Biochemist: The target is a DUF982 domain-containing protein from Pseudomonadota: MIEIIWGKPLSFVMSPEGDVQQFSTIEQVKYWLLKRWPIADEARLTALKQVEAAMDCLVPVGVARRAFTAAARSAGFVPEDLVGYTARRAVEQPVGCA

The starting binder is an antibody Fv: VH: QVQLQESGPGLVKPSETLSLTCTVSGFSLSIYNLHWVRQAPGKGLEWLGVIVPIRFTMYNTPFTSRLTISVDTSKNQFSLKLSSVTAADTAVYYCARQYNADGMHWGQGTLVTVSS VL: EIVLTQSPDFQSVTPKEKVTITCRASQSVYSLLHWYQQKPDQSPKLLIKHASELESGIPSRFSGSGSGTDFTLTINSLEAEDAATYYCQQGWRSPFTFGQGTKLEIK

In silico complex, binder last:
Amino acid sequence: MIEIIWGKPLSFVMSPEGDVQQFSTIEQVKYWLLKRWPIADEARLTALKQVEAAMDCLVPVGVARRAFTAAARSAGFVPEDLVGYTARRAVEQPVGCA
Amino acid sequence: QVQLQESGPGLVKPSETLSLTCTVSGFSLSIYNLHWVRQAPGKGLEWLGVIVPIRFTMYNTPFTSRLTISVDTSKNQFSLKLSSVTAADTAVYYCARQYNADGMHWGQGTLVTVSS
Amino acid sequence: EIVLTQSPDFQSVTPKEKVTITCRASQSVYSLLHWYQQKPDQSPKLLIKHASELESGIPSRFSGSGSGTDFTLTINSLEAEDAATYYCQQGWRSPFTFGQGTKLEIK
């Protein structure tokens, strides 16, 4: 019912071949942590907990974004500042959390 | 077609190192997580460890000092070395592949007996 | 370490009946629970991934349900070829662990 605004997409180099994955929604981030994550460490556990807490409006989205970034770094993914030249600044504030 | 096949000596003496190779075809070693699992005769399944290609390995706690998992991409192989074996290490050893957090797809298994 | 406890350990079942096998995790594994079938002298075969997703090539009489700590594998209208040992496995937290197994025999 309440939509959670993830904010500016996060991008990471995700493979030895240099493939980049962009994360644009909190639902996409949860899906990857649950089904597409290559490892099972504490950073992944923490990221999923914070993402779910943010989806329940218990923590700010920024907490979930930081935890997800830590999990990606722990999995060996490399931050990528830009997925392409057409990337647009997203509206950052969660509007649905009351 | 996707295949995983374990190979190695079927008999290993106590205190020696068990060495197994998994030869793969039909998929890229750089995309999949590569696991070793074993099953003692008449017993359940025991996860030994995984190598996440290009990144790192993780081992089950009892094996951290004895187990090494490695990959040779030029030969389409990954391997297991388990040092200082005892009769308790007698088992069928399986290699397996896993795409991300999906379930595992298993090789045929190879029996390794540790006996004097 | 996350302990998976299956129930029952063993069941003798008449063909065409419905079979339910449960797996309980000692802590939440979310939906990262997988089911395998192992026939005698064979390697395990993936049946269900992510608690409820049927693996390609697996008959539709197999289904899975649950999330968190309580999971169920169901075989609707059991067939003779389903005589096997069934294992659940959690893929949430290292070390990855398996249930103790449930052996099904067909009368």
């Amino acid at each position: 019912m309440i939509e959670i605004i993830w904010g500016k997409p996060l991008s990471f180099v995700m493979s030895p071949e240099g493939d980049v994955q962009q994360f644009s929604t909190i639902e996409q981030v949860k899906y990857w942590l649950l089904k597409r994550w290559p490892i099972a460490d504490e950073a992944r556990l923490t990221a999923l907990k914070q993402v779910e807490a943010a989806m329940d409006c218990l923590v700010p989205v920024g907490v979930a974004r930081r935890a997800f970034t830590a999990a990606a770094r722990s999995a060996g993914f490399v931050p990528e500042d830009l997925v392409g030249y057409t990337a647009r600044r997203a509206v950052e504030q969660p509007v649905g959390c009351a | 077609q996707v295949q995983l096949q374990e190979s190695g000596p079927g008999l290993v003496k106590p205190s020696e190192t068990l060495s197994l190779t998994c030869t793969v075809s039909g998929f890229s070693l750089s995309i999949y997580n590569l696991h070793w699992v074993r099953q003692a005769p008449g017993k359940g399944l025991e996860w030994l460890g995984v190598i996440v290609p290009i990144r790192f390995t993780m081992y089950n706690t009892p094996f951290t000092s004895r187990l090494t998992i490695s990959v040779d991409t030029s030969k389409n192989q990954f391997s297991l070395k388990l040092s200082s074996v005892t009769a308790a290490d007698t088992a069928v050893y399986y290699c397996a592949r896993q795409y991300n957090a999906d379930g595992m797809h298993w090789g045929q298994g190879t029996l390794v007996t540790v006996s004097s | 370490e996350i302990v998976l406890t299956q129930s029952p350990d063993f069941q003798s079942v008449t063909p065409k009946e419905k079979v339910t096998i449960t797996c309980r995790a000692s802590q939440s594994v979310y939906s990262l629970l997988h089911w395998y079938q192992q026939k005698p002298d064979q390697s395990p075969k993936l049946l269900i991934k992510h608690a409820s997703e049927l693996e390609s090539g697996i008959p539709s009489r197999f289904s899975g349900s649950g999330s968190g700590t309580d999971f169920t594998l169901t075989i609707n209208s059991l067939e003779a070829e389903d005589a096997a040992t069934y294992y659940c496995q959690q893929g949430w937290r290292s070390p990855f662990t398996f249930g103790q197994g449930t052996k099904l025999e067909i009368k």

Its heavy chain (HC) and light chain (LC) are each numbered sequentially. What is the site like?

Structural biologist: It centres on a target loop, R36 to D41, with a largely nonpolar middle of W37, P38, I39 and A40. Flanking helices supply leucines 34, 45 and 48 and the charged K35, E42, R44 and E52, while S74 to G76 complete the site. Every structure and effect here is predicted, and none is measured.

Biochemist: Does HC V52->W with LC H50->W do anything to binding?

Structural biologist: Yes, it is predicted to weaken it. The changes put bulky indoles into CDR-H2 and CDR-L2, but neither the start nor the mutant docks reliably, so contacts cannot explain the loss.

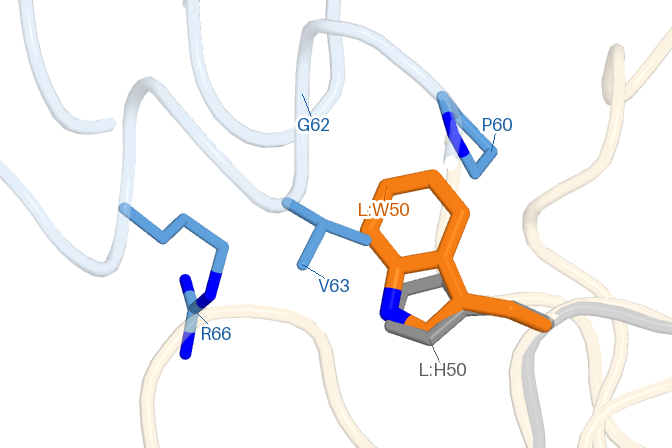
LC H50->W near target P60, G62, V63 and R66 (blue), with the old side chain gray, the new one orange and the old binder overlaid on the new pose. The close-ups each come from a single predicted structure, whose polar contacts are dashed; the text counts only contacts that most of the models share.

Biochemist: Does the HC F56->Y mutant show enhanced affinity over the start?

Structural biologist: No, predicted affinity is diminished. The CDR-H2 ring gains a hydroxyl, but its position on the target is uncertain.

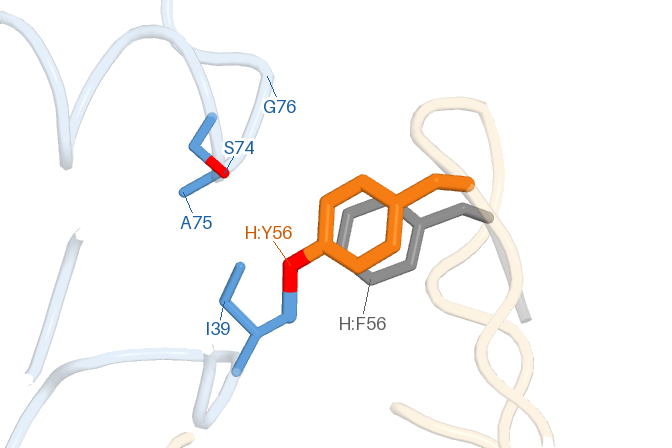
HC F56->Y with target I39, S74, A75 and G76.

Biochemist: Characterise the effect of HC S30->R with HC R55->F.

Structural biologist: Unfavourable: modelled binding suffers. CDR-H1 gains a positive charge and CDR-H2 trades one for a ring, with no dependable pose to interpret.

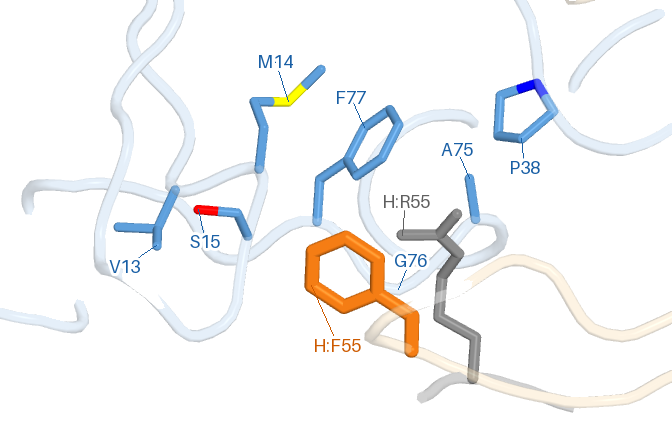
HC R55->F with target residues including M14, P38 and F77.

Biochemist: How does HC I54->S alter the interaction?

Structural biologist: The computed interaction is diminished. CDR-H2 loses a hydrophobic side chain, though what it touched is unclear.

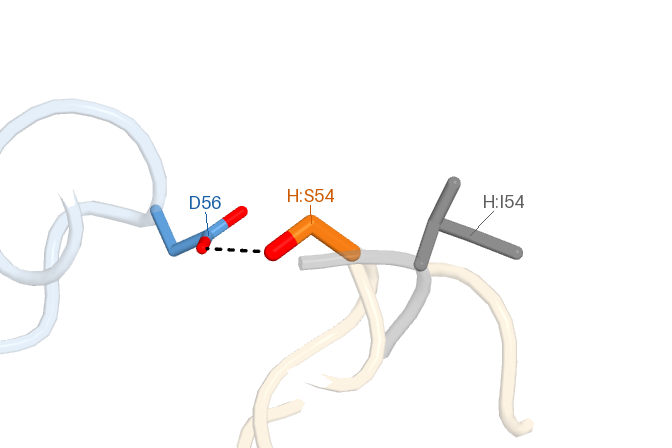
HC I54->S near target D56, with the old binder overlaid on the new pose.

Biochemist: Does HC A101->K affect binding at all?

Structural biologist: Yes, it is expected to weaken it. A long, charged side chain replaces a methyl in CDR-H3, and the docking stays unresolved.

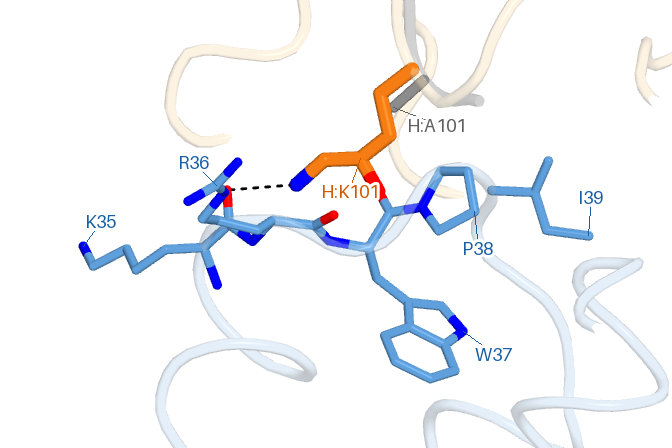
HC A101->K beside target K35 to I39, with the old binder overlaid on the new pose.

Biochemist: Is affinity enhanced by LC E53->I with LC W92->Y?

Structural biologist: No, it is predicted to fall. CDR-L2 loses an acid and CDR-L3 gets a smaller aromatic, and their effects cannot be separated.

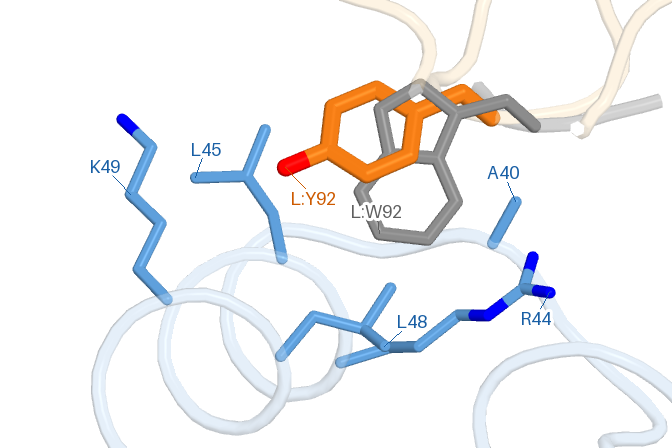
LC W92->Y with target A40, R44, L45, L48 and K49.

Biochemist: How would you characterise LC Y30->N?

Structural biologist: As unfavourable for predicted binding. A small amide replaces a ring in CDR-L1, again without a trustworthy pose.

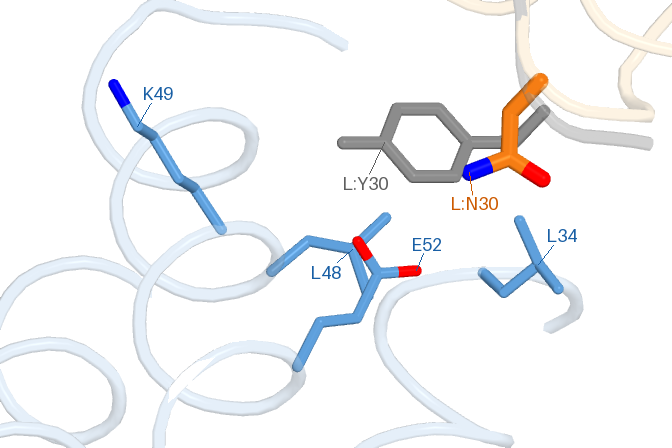
LC Y30->N with target L34, L48, K49 and E52.

Biochemist: What does HC R55->M do to the interaction?

Structural biologist: It diminishes it in the model. Both mutants lacking this CDR-H2 arginine fare worse, which suggests it is useful, though no contact shows why.

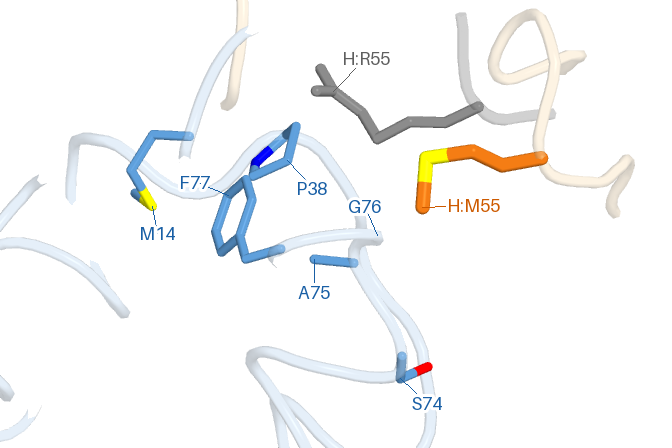
HC R55->M with target M14, P38 and S74 to F77.

Biochemist: Does LC G91->D make any difference?

Structural biologist: Yes, predicted binding weakens. Aspartate adds charge and restricts the CDR-L3 backbone, but the placement is too uncertain to blame either.

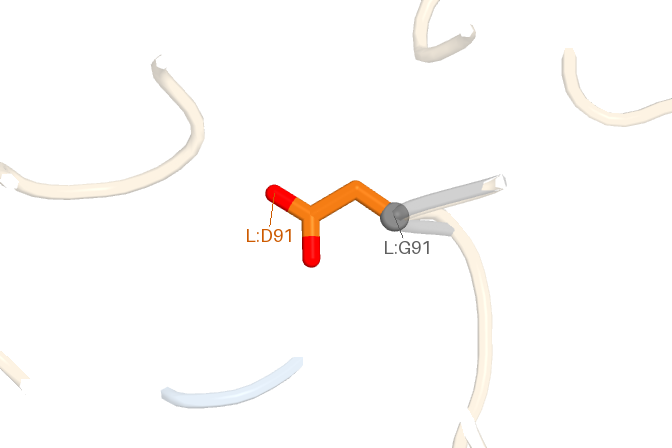
LC G91->D, with the old binder overlaid on the new pose and no target residue near enough to draw.

Biochemist: Does HC I54->E bind more tightly than the start?

Structural biologist: No, less tightly by prediction. Serine and glutamate both lose here, so the position may prefer a hydrophobic residue. The start remains the best design so far.

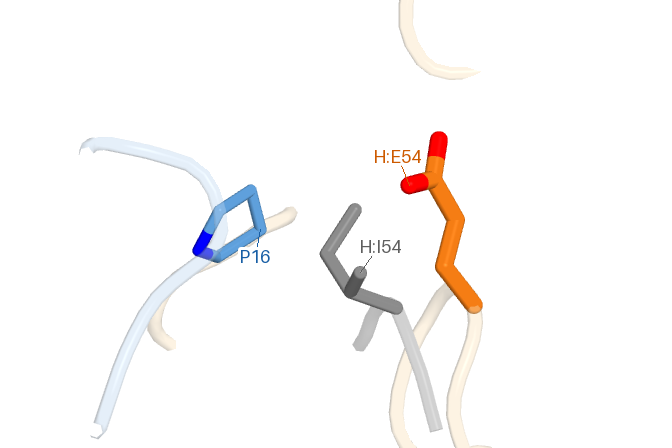
HC I54->E with target P16.

Biochemist: Characterise the effect of LC S94->Y.

Structural biologist: Strongly favourable: predicted binding improves greatly, and the Fv now takes a well-defined pose. The CDR-L3 tyrosine lies against target I39 and A40 and hydrogen-bonds to the A40 backbone. Its ring plausibly covers this nonpolar stretch as serine cannot. This mutant becomes the best design so far.

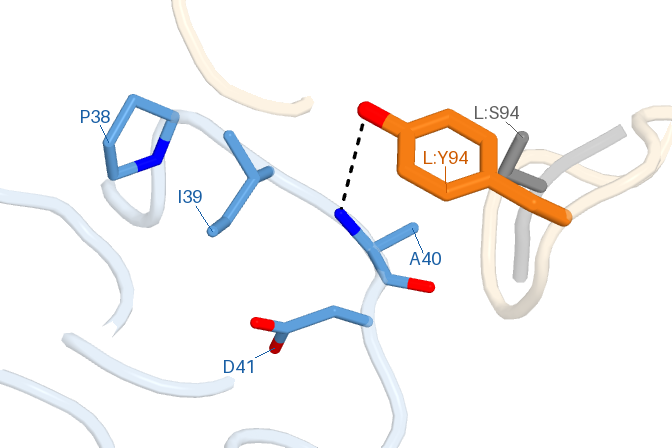
LC S94->Y with target P38, I39, A40 and D41.

Biochemist: On that background, how does LC R93->H alter the interaction?

Structural biologist: It leaves the predicted strength about the same. The CDR-L3 arginine forms a salt bridge with target E42 and rests against L45. Histidine touches both and hydrogen-bonds to E42, while the LC G91 backbone gains a hydrogen bond to target R44. The new contacts seem to offset the lost salt bridge, but the change is not kept.

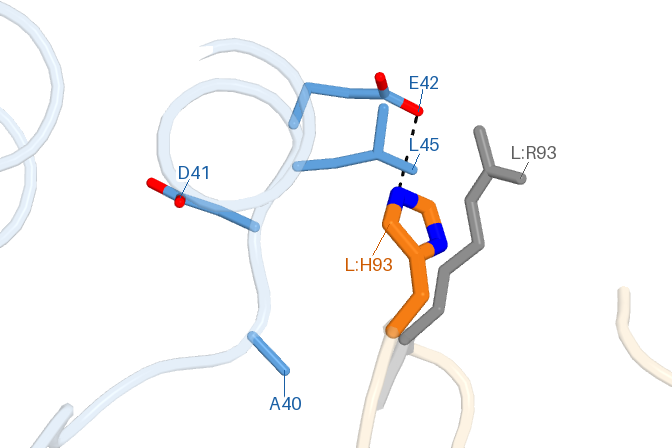
LC R93->H with target A40, D41, E42 and L45.

Biochemist: Does LC Y94->N do anything to binding?

Structural biologist: Yes, it sharply weakens predicted binding. Asparagine still touches target A40 and bonds to its backbone, even adding a backbone-to-backbone hydrogen bond, but it loses I39. New contacts from HC F56 to target A75 and from LC G91 to target R44 do not compensate. I infer that the ring's packing matters more than hydrogen bonding alone.

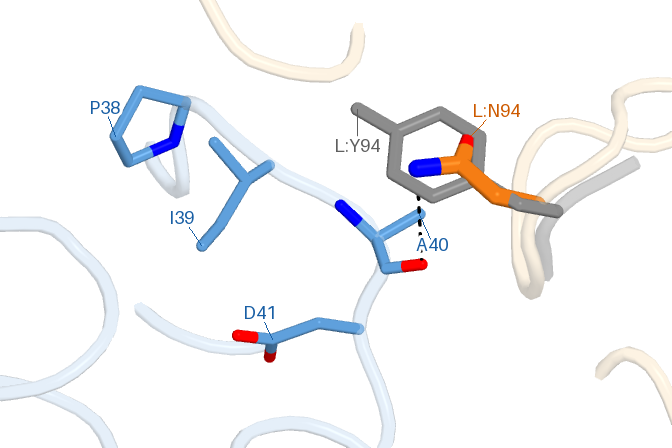
LC Y94->N with target P38, I39, A40 and D41.

Biochemist: Does LC S31->E with LC Y94->K enhance affinity over the best design so far?

Structural biologist: No, computed affinity is greatly diminished. LC position 31, in CDR-L1, merely goes from grazing target K35 to grazing L34. The new lysine only brushes target A40, losing tyrosine's packing and hydrogen bond, although HC I54 and HC M58 now meet target G76 and I39, respectively. The missing ring is the likelier cause, but this pair does not isolate it.

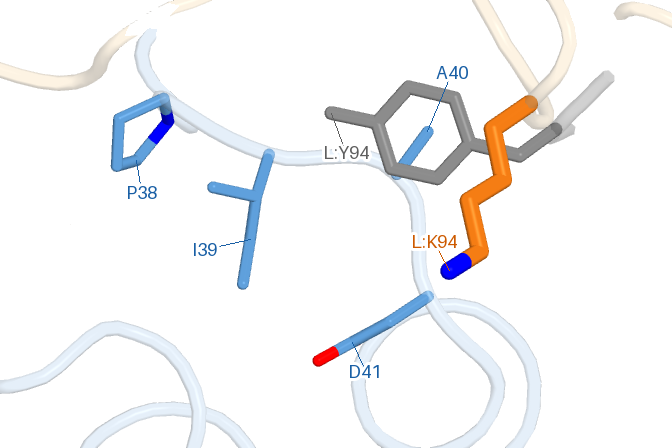
LC Y94->K with target P38, I39, A40 and D41.

Biochemist: What is the effect of LC Y30->L with LC Y94->D?

Structural biologist: Very unfavourable: modelled binding suffers badly, and the pose is no longer reliable. Beforehand, LC Y30 sits against target L34, L48 and E52 and hydrogen-bonds to E52, which a leucine side chain cannot do. Aspartate would also bring a charge toward target I39 and A40. Either could contribute, and both tyrosines stay.

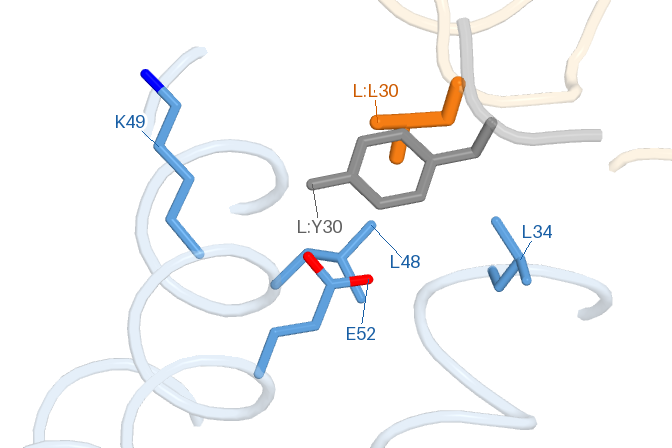
LC Y30->L with target L34, L48, K49 and E52.

Biochemist: State how HC F56->K with HC A101->L alters the interaction.

Structural biologist: The predicted interaction is enhanced. In CDR-H2, phenylalanine hardly reaches target I39, whereas lysine forms a salt bridge with D41 and hydrogen-bonds to the side chain and backbone of S74. In CDR-H3, leucine keeps alanine's backbone hydrogen bond with target W37 and trades contact with K35 for packing along W37 to A40.

Elsewhere, HC I54 meets target G76, and HC N100 touches target P38 and bonds to the R36 backbone. LC L32 and LC H50 lose their contacts with target L34 and K35. Both new side chains seem to suit their surroundings, so neither gets sole credit. The pair is carried forward.

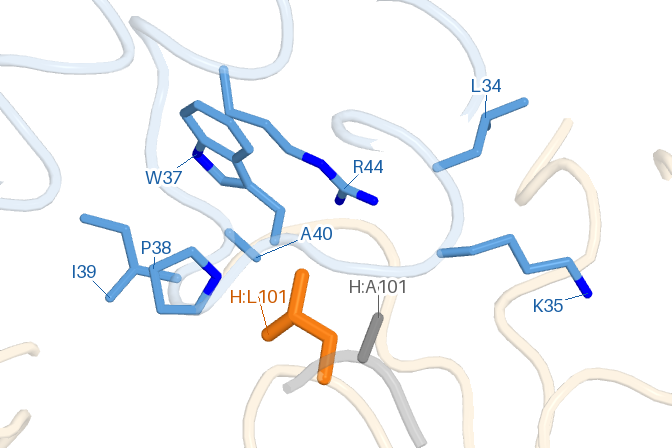
HC A101->L with target L34, K35, W37 to A40 and R44.

Biochemist: Does LC R93->N change binding from there?

Structural biologist: Yes, it is predicted to weaken it. Asparagine still touches target L45 but loses the salt bridge to E42, and regained contact between LC H50 and target K35 does not make up for that. Since histidine reached E42 and held level on the earlier background, a polar link to that acid probably matters. Arginine stays.

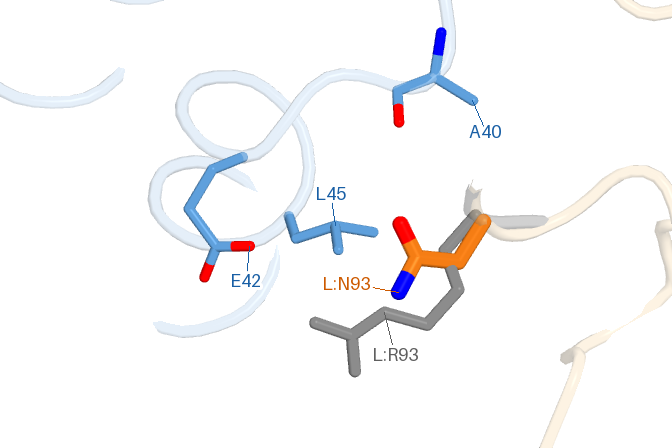
LC R93->N with target A40, E42 and L45.

Biochemist: Which design is best overall?

Structural biologist: The one carrying LC S94->Y, HC F56->K and HC A101->L, which has a confidently modelled interface and is predicted to bind far better than the start: VH: QVQLQESGPGLVKPSETLSLTCTVSGFSLSIYNLHWVRQAPGKGLEWLGVIVPIRKTMYNTPFTSRLTISVDTSKNQFSLKLSSVTAADTAVYYCARQYNLDGMHWGQGTLVTVSS VL: EIVLTQSPDFQSVTPKEKVTITCRASQSVYSLLHWYQQKPDQSPKLLIKHASELESGIPSRFSGSGSGTDFTLTINSLEAEDAATYYCQQGWRYPFTFGQGTKLEIK

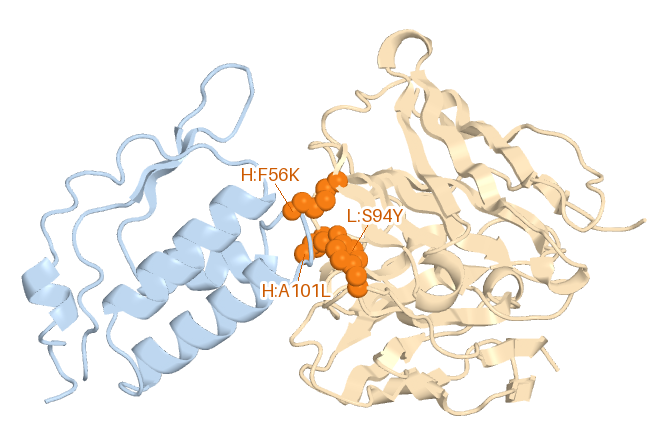
The final complex, with the target pale blue, the binder pale orange and side chains that differ from the start as orange spheres.

Biochemist: So what does this target want from a binder?

Structural biologist: The predictions favour covering its central loop with nonpolar side chains while hydrogen-bonding to its backbone. The clearest preference is tyrosine at LC 94, which in the final complex lies against target A40 and D41 and bonds to the A40 backbone. Leucine at HC 101 and lysine at HC 56 are favoured as a pair, one covering target W37 to A40 and the other engaging D41 and S74. HC V52, HC I54 and LC F96 add packing, and HC N33 and HC N100 bond to the loop's backbone.

On the helices, the models place the aromatic LC Y30 and LC W92 against the target's leucines, and pair LC R93 with target E42 and LC E53 with target K35. Histidine appears tolerable at LC 93.

The predictions argue against small polar or charged residues at LC 94, and against an LC 93 side chain that fails to reach target E42. With less structural support, they also disfavour polar residues at HC 54, lysine at HC 101, aspartate at LC 91, and giving up HC R55 or LC Y30.